The binder covers a patch of a Lactococcus prophage protein made of one helix, the loop after it and the start of the next helix. Charged side chains mix with hydrophobic ones across this surface.

Target sequence: MDYTEFRKYVEENTRAQGKFLEKATVYLLDKNASRKLAAKWPDSRIEKEANKMWDMNISGAFTNVAEGIKNAENKPRFHNHEEQVSYWINFMNEYEFLENFTDGIDDMEFE

Starting minibinder: LLRQLFRIYQKFARQADQDIQEIEESEDAEEVAIAEEAFQALEKMILNFMRKASGGSEEERQRFLRLIRAYFRRFRERVERAKRAAAAN

Predicted complex (target, then binder):
């Protein structure tokens, strides 16, 4: 599973992106409220920065799952891309990745 | 989420109440206009996020929106008075 496929899979099968963006937006708006008038960010920049934070978070999650699969014992040889994708999905299900990643957002603290 | 955004609006409003004196005391009509533009953008941003927010009841959302709009309407009236005073000098 490549990054684009992984990201699409998580975004389409969980509430993680929406949940993260709400939490990130609250954080960014709170910081914006303390900015001086001339330095305040418009809503378009708040949205852009929240999406950047999500980009970093989902990229880190991909790297962690990819490393977990790379280091897995008894990993089979894949005959095609569909078998590799199925292995990734089964790996994530075994470790309850989607649930734990989504629930973990509740406990996140931004700077 | 809805209640968190309302608390953030209250923080914005406290800052705006502190800044309005500078707007009212300004002799420079351009500085007043820049400040007005900044506060209009702020109102738009807060209202946009409040309308999109999940959580709470629709009644609670509409109550918060009415409070926010009333505050910014009064704020705009103060800014307009400041603009007329600056133009008269």
């Amino acid at each position: 599973m490549d990054y684009t496929e992984f990201r699409k899979y998580v975004e389409e099968n969980t509430r993680a992106q929406g949940k993260f963006l709400e939490k990130a937006t609250v954080y960014l708006l709170d910081k914006n409220a303390s900015r001086k008038l001339a330095a305040k960010w418009p809503d378009s920049r708040i949205e852009k920065e929240a999406n950047k934070m999500w980009d970093m978070n989902i990229s880190g999650a991909f790297t962690n799952v990819a490393e977990g699969i790379k280091n897995a014992e008894n990993k089979p040889r894949f005959h095609n891309h569909e078998e590799q994708v199925s292995y990734w999905i089964n790996f994530m299900n075994e470790y309850e990745f989607l649930e734990n990643f989504t629930d973990g957002i509740d406990d996140m603290e931004f700077e | 989420l809805l209640r968190q955004l309302f608390r953030i609006y209250q923080k914005f409003a406290r800052q705006a109440d502190q800044d309005i004196q500078e707007i009212e005391e300004s002799e420079d009509a351009e500085e007043v206009a820049i400040a007005e533009e900044a506060f209009q953008a702020l109102e738009k941003m807060i209202l946009n996020f409040m309308r999109k927010a999940s959580g709470g009841s629709e009644e609670e959302r509409q109550r918060f929106l009415r409070l926010i709009r009333a505050y910014f309407r009064r704020f705009r009236e103060r800014v307009e008075r400041a603009k007329r005073a600056a133009a008269a000098n």

All structures and binding outcomes here are computed, not measured. Each variant is built on and compared with the reference, the best design so far. Residues belong to the binder unless marked as the target's.

## Variant 1: K11→I

Q: Is K11→I predicted to gain or lose affinity relative to the reference?

A: It is predicted to lose affinity. K11, on helix 1, forms a salt bridge with target D30 and a hydrogen bond to target S34. Isoleucine can make neither, and the variant has no reliable modelled position.

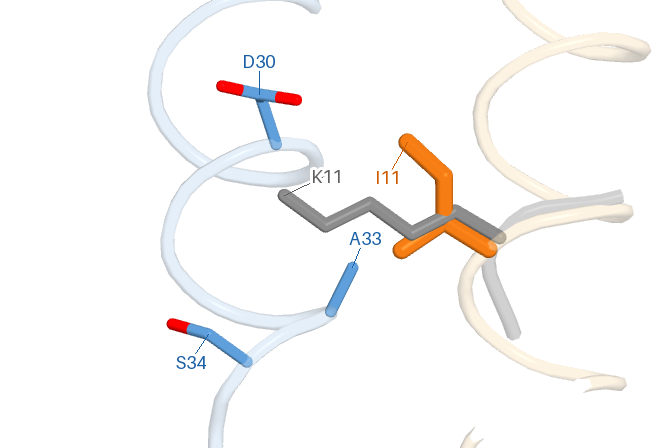
K11→I, with the old side chain gray, the new one orange, and target D30, A33 and S34 blue. Dashes in these pictures mark polar contacts in a single prediction; the text follows the consensus of the predictions, so the two can differ.

## Variant 2: D19→L and A38→V

Q: Should D19→L with A38→V make the modelled binder stickier?

A: No, far less sticky by prediction, with no dependable pose. In the reference, D19 on helix 1 grazes target L37, and A38 on helix 2 rests against it. Either mutation could be responsible.

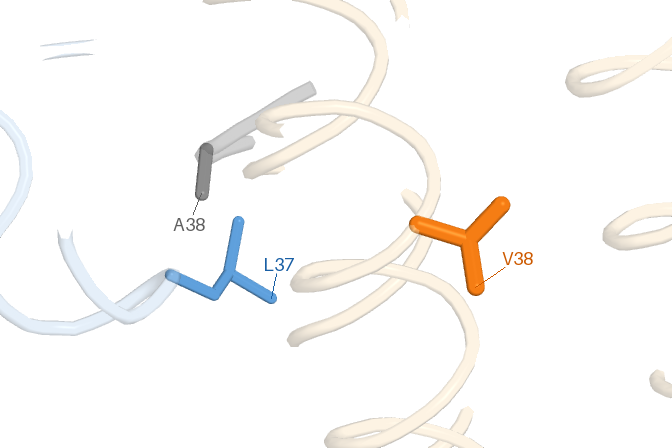
A38→V beside target L37, laid onto the reference pose.

## Variant 3: K11→L

Q: Assess the expected effect of K11→L on affinity.

A: A loss is expected, and the binder's placement becomes uncertain. Leucine, like isoleucine, cannot replace lysine's bonds to target D30 and S34, which suggests that this site needs its charged tip.

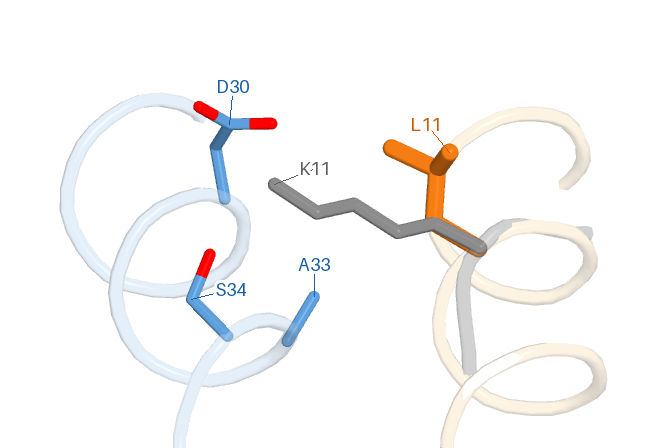
K11→L beside target D30, A33 and S34.

## Variant 4: F39→Y

Q: After F39→Y, how well is the design predicted to bind?

A: Better than before, by prediction, so Y39 enters the reference. Both rings lie against target L37 from helix 2. F49 gains contact with target E47 while L42 loses target K40, but these shifts do not clearly explain the gain.

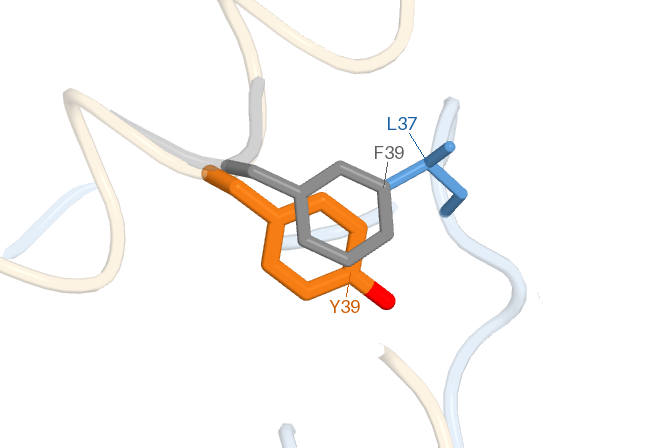
F39→Y beside target L37.

## Variant 5: F12→N and Y39→L

Q: Does F12→N with Y39→L raise or lower predicted affinity?

A: Predicted affinity rises, and both mutations carry forward. On helix 1, F12 touches target N32, A33 and K40; asparagine keeps the A33 contact and hydrogen-bonds to K40, plausibly suiting this polar spot. L39 still meets target L37.

Elsewhere, Q15 reaches target K36, and D19 gains a salt bridge to that lysine and a hydrogen bond to the backbone of target L37. I8 loses target V26, and S54 its bond to target E22. Neither mutation can be credited alone.

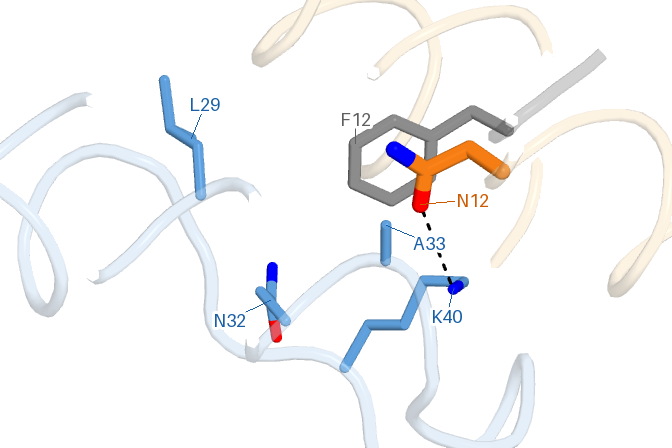
F12→N beside target L29, N32, A33 and K40.

## Variant 6: I8→L and K52→E

Q: Do I8→L and K52→E make the modelled binder stickier?

A: No, it is predicted to be less sticky. On helix 1, L8 keeps target L29 and D30 and adds V26. On helix 2, E52 gives up lysine's salt bridge with target E47. K11 gains a bond to target S34, and Q15 loses target K36. The charge reversal is a plausible cause, though it is not isolated.

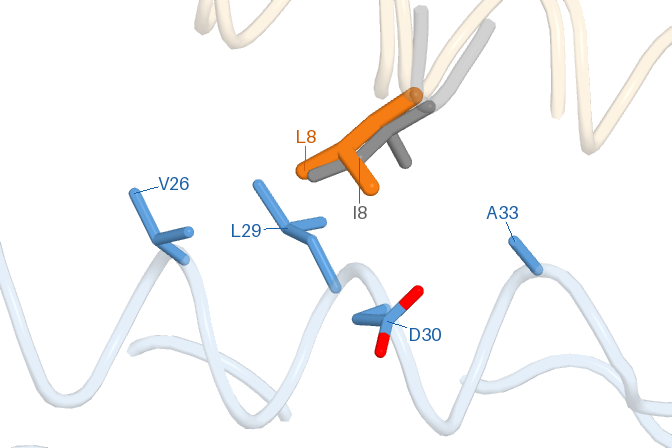
I8→L beside target V26, L29, D30 and A33.

## Variant 7: I8→L and K11→E

Q: Assess how I8→L with K11→E changes expected affinity.

A: A large loss is expected. E11 still touches target A33, but the salt bridge with target D30 is gone, and the two acids probably repel. L8 loses target L29, while Q15 and D19 lose target K36. The mutations' shares cannot be separated.

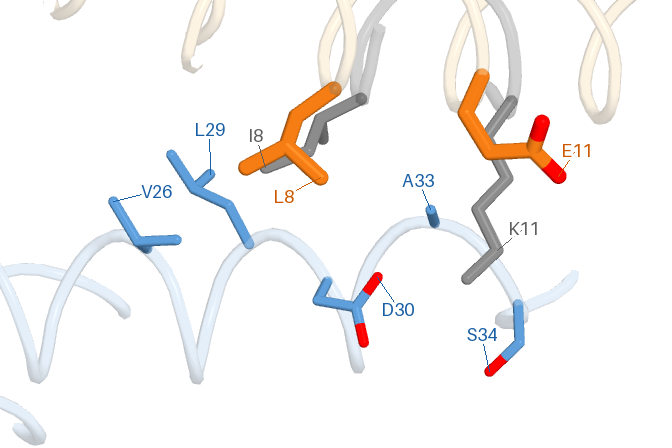
I8→L and K11→E beside target V26, L29, D30, A33 and S34.

## Variant 8: A35→D

Q: After A35→D, how good is predicted binding?

A: Predicted binding is far weaker, with no trustworthy pose. A35, on helix 2, only brushes target L37. A charge beside that hydrophobic side chain is probably costly to bury.

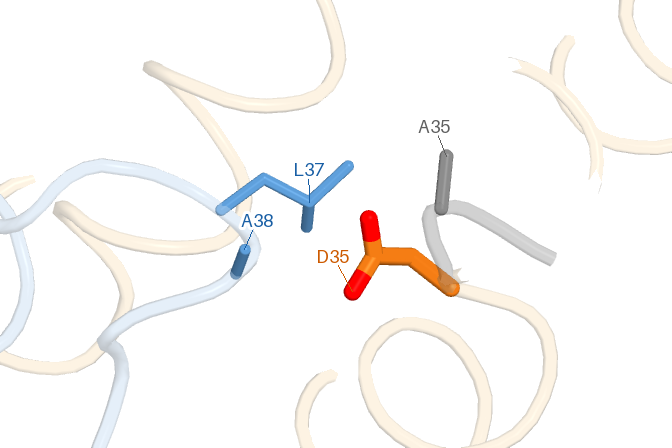
A35→D beside target L37 and A38, laid onto the reference pose.

## Variant 9: N12→D

Q: Does N12→D gain or lose computed affinity?

A: Neither: computed affinity holds, and N12 stays. Aspartate keeps the contact with target A33 and turns the hydrogen bond to target K40 into a salt bridge, while K11 picks up target S34. Either polar partner seems to suit the target's lysine.

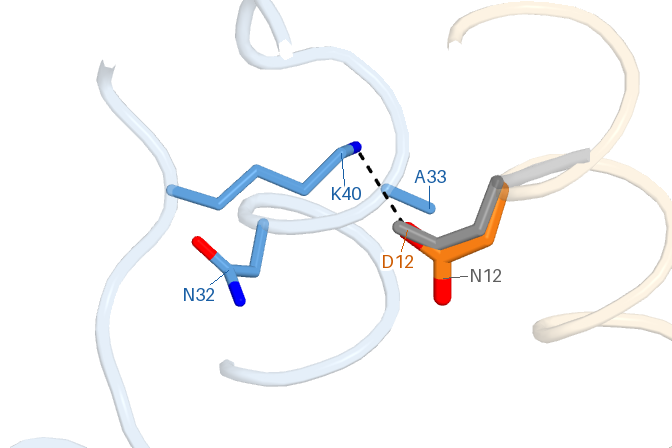
N12→D beside target N32, A33 and K40.

## Variant 10: D19→L

Q: Is D19→L alone expected to make the binder stickier?

A: No, it is expected to be far less sticky and cannot be placed reliably. Leucine could touch target L37 as D19 does, but can neither bond to its backbone nor pair with target K36. Those polar links probably help anchor the target's loop.

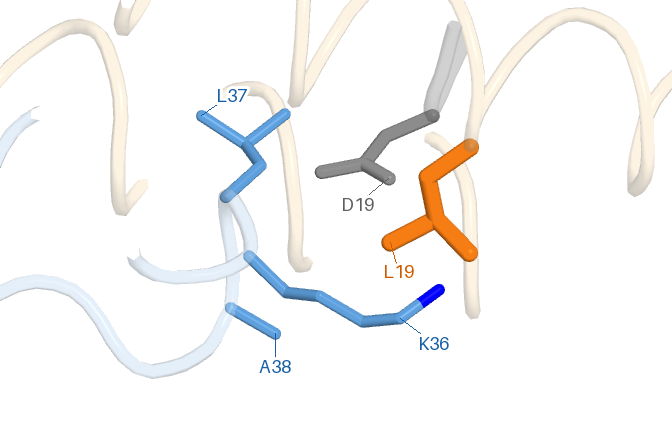
D19→L beside target K36, L37 and A38, laid onto the reference pose.

## Variant 11: Q15→K

Q: Assess whether Q15→K gains or loses predicted affinity.

A: A gain is predicted, and K15 joins the reference. Glutamine touches only target K36, whereas lysine stretches from helix 1 along target S34, R35 and K36. The broader contact may help here, although D19 loses its salt bridge with target K36.

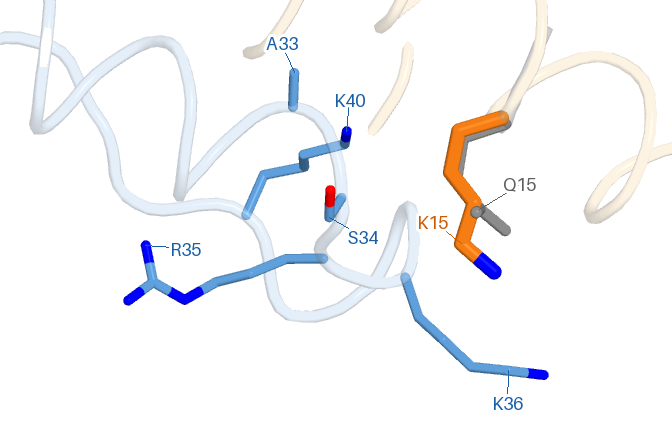
Q15→K beside target A33, S34, R35, K36 and K40.

## Variant 12: L42→F

Q: After L42→F, how well is the design expected to bind?

A: It is expected to bind far less well. Both side chains, on helix 2, meet target L37 and K40, so the contacts offer no explanation. The ring may be too bulky.

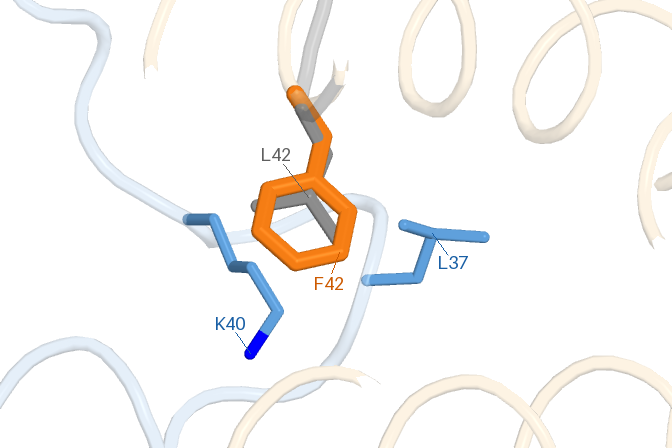
L42→F beside target L37 and K40.

## Variant 13: Y71→Q

Q: Does Y71→Q raise or lower computed affinity?

A: Computed affinity rises, and Q71 is kept. Neither residue at this helix 3 position makes lasting contact with the target, so any effect is presumably indirect.

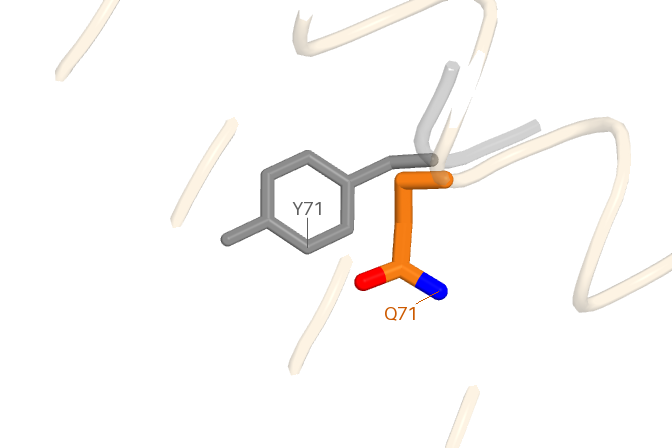
Y71→Q, with no target residue near enough to draw.

## Variant 14: A35→L

Q: Does A35→L make the modelled binder stickier?

A: No, about equally sticky by prediction, so A35 stays. Leucine sits against target L37, which alanine only skims, and L42 also gains that contact. Q4 loses target V26 and I34 loses target A38, perhaps cancelling the benefit. Tolerance of leucine suggests that aspartate's problem is charge rather than size.

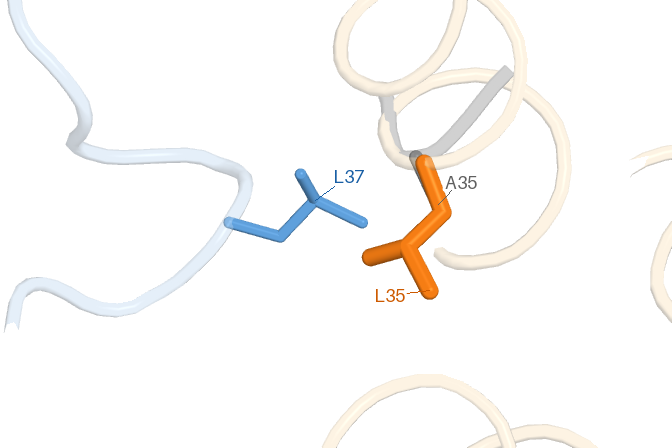
A35→L beside target L37.

## Variant 15: K15→Q

Q: Assess the expected effect of K15→Q on affinity.

A: Affinity is expected to hold, and K15 remains. Glutamine keeps target R35 but not S34 or K36, and Q4 loses target V26. Lysine's earlier advantage does not reappear with Q71 present, so it may depend on context.

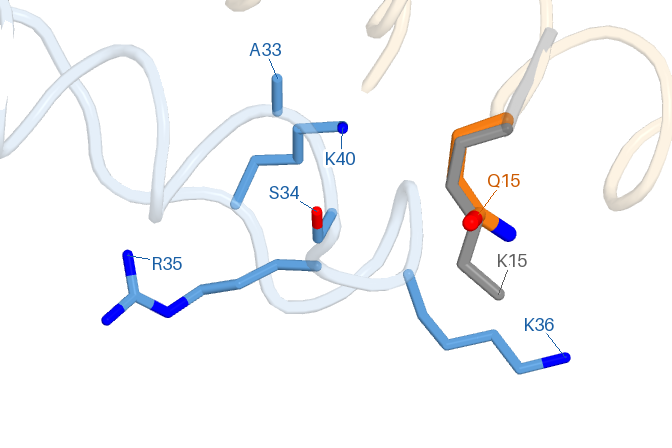
K15→Q beside target A33, S34, R35, K36 and K40.

## Variant 16: I8→N

Q: After I8→N, how well is the design predicted to bind?

A: Predicted binding is about as before, and I8 stays. Asparagine loses target D30 but still touches target L29 and hydrogen-bonds to its backbone, which may compensate. F49 gains target E47, while Q4 loses target V26, and K11 and K15 lose target S34.

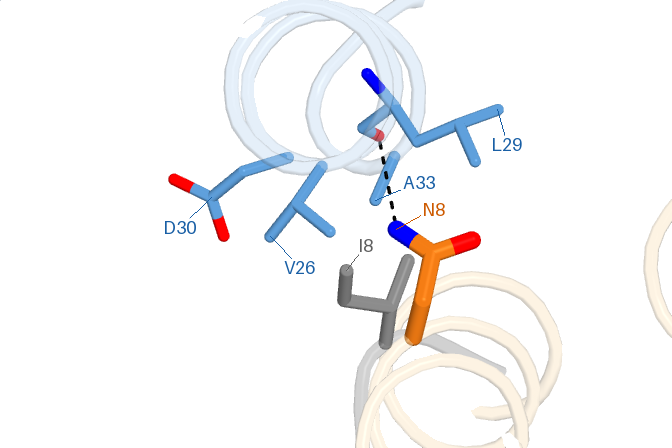
I8→N beside target V26, L29, D30 and A33.

## What this target wants

The best design is variant 13, carrying F12→N, Q15→K, F39→L and Y71→Q. It is predicted to bind far better than the start, with a confidently modelled interface.

Final sequence: LLRQLFRIYQKNARKADQDIQEIEESEDAEEVAIAEEALQALEKMILNFMRKASGGSEEERQRFLRLIRAQFRRFRERVERAKRAAAAN

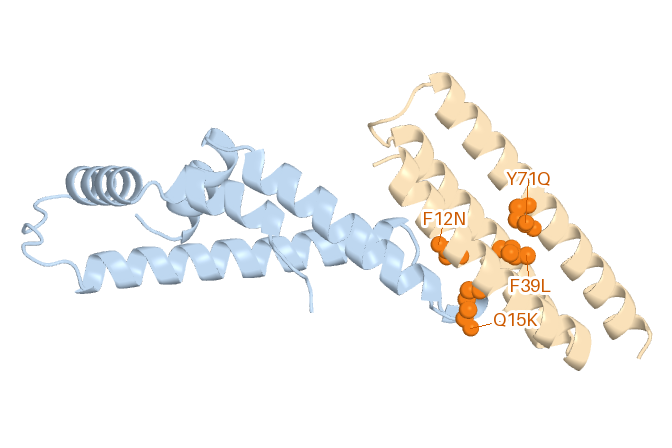
The final complex, with the target pale blue, the binder pale orange and side chains that differ from the start as orange spheres.

The predictions favor a largely polar face on helix 1: lysine at 11 for target D30 and S34, asparagine or aspartate at 12 for target K40, and aspartate at 19 for the backbone of target L37. Position 15 accepts lysine or glutamine in the final design, and position 8 isoleucine or asparagine.

On helix 2, they favor hydrophobic contact. A38 and L39 meet target L37, L42 meets target K40, and M45 and F49, neither varied here, cover target L29. Position 35 takes alanine or leucine. Away from the interface, glutamine is preferred to tyrosine at 71.

The predictions argue against leucine or isoleucine at 11, leucine at 19, aspartate at 35 and phenylalanine at 42. Glutamate at 11 or 52, facing acidic target residues, also looks unfavorable, though that evidence comes only from paired mutations.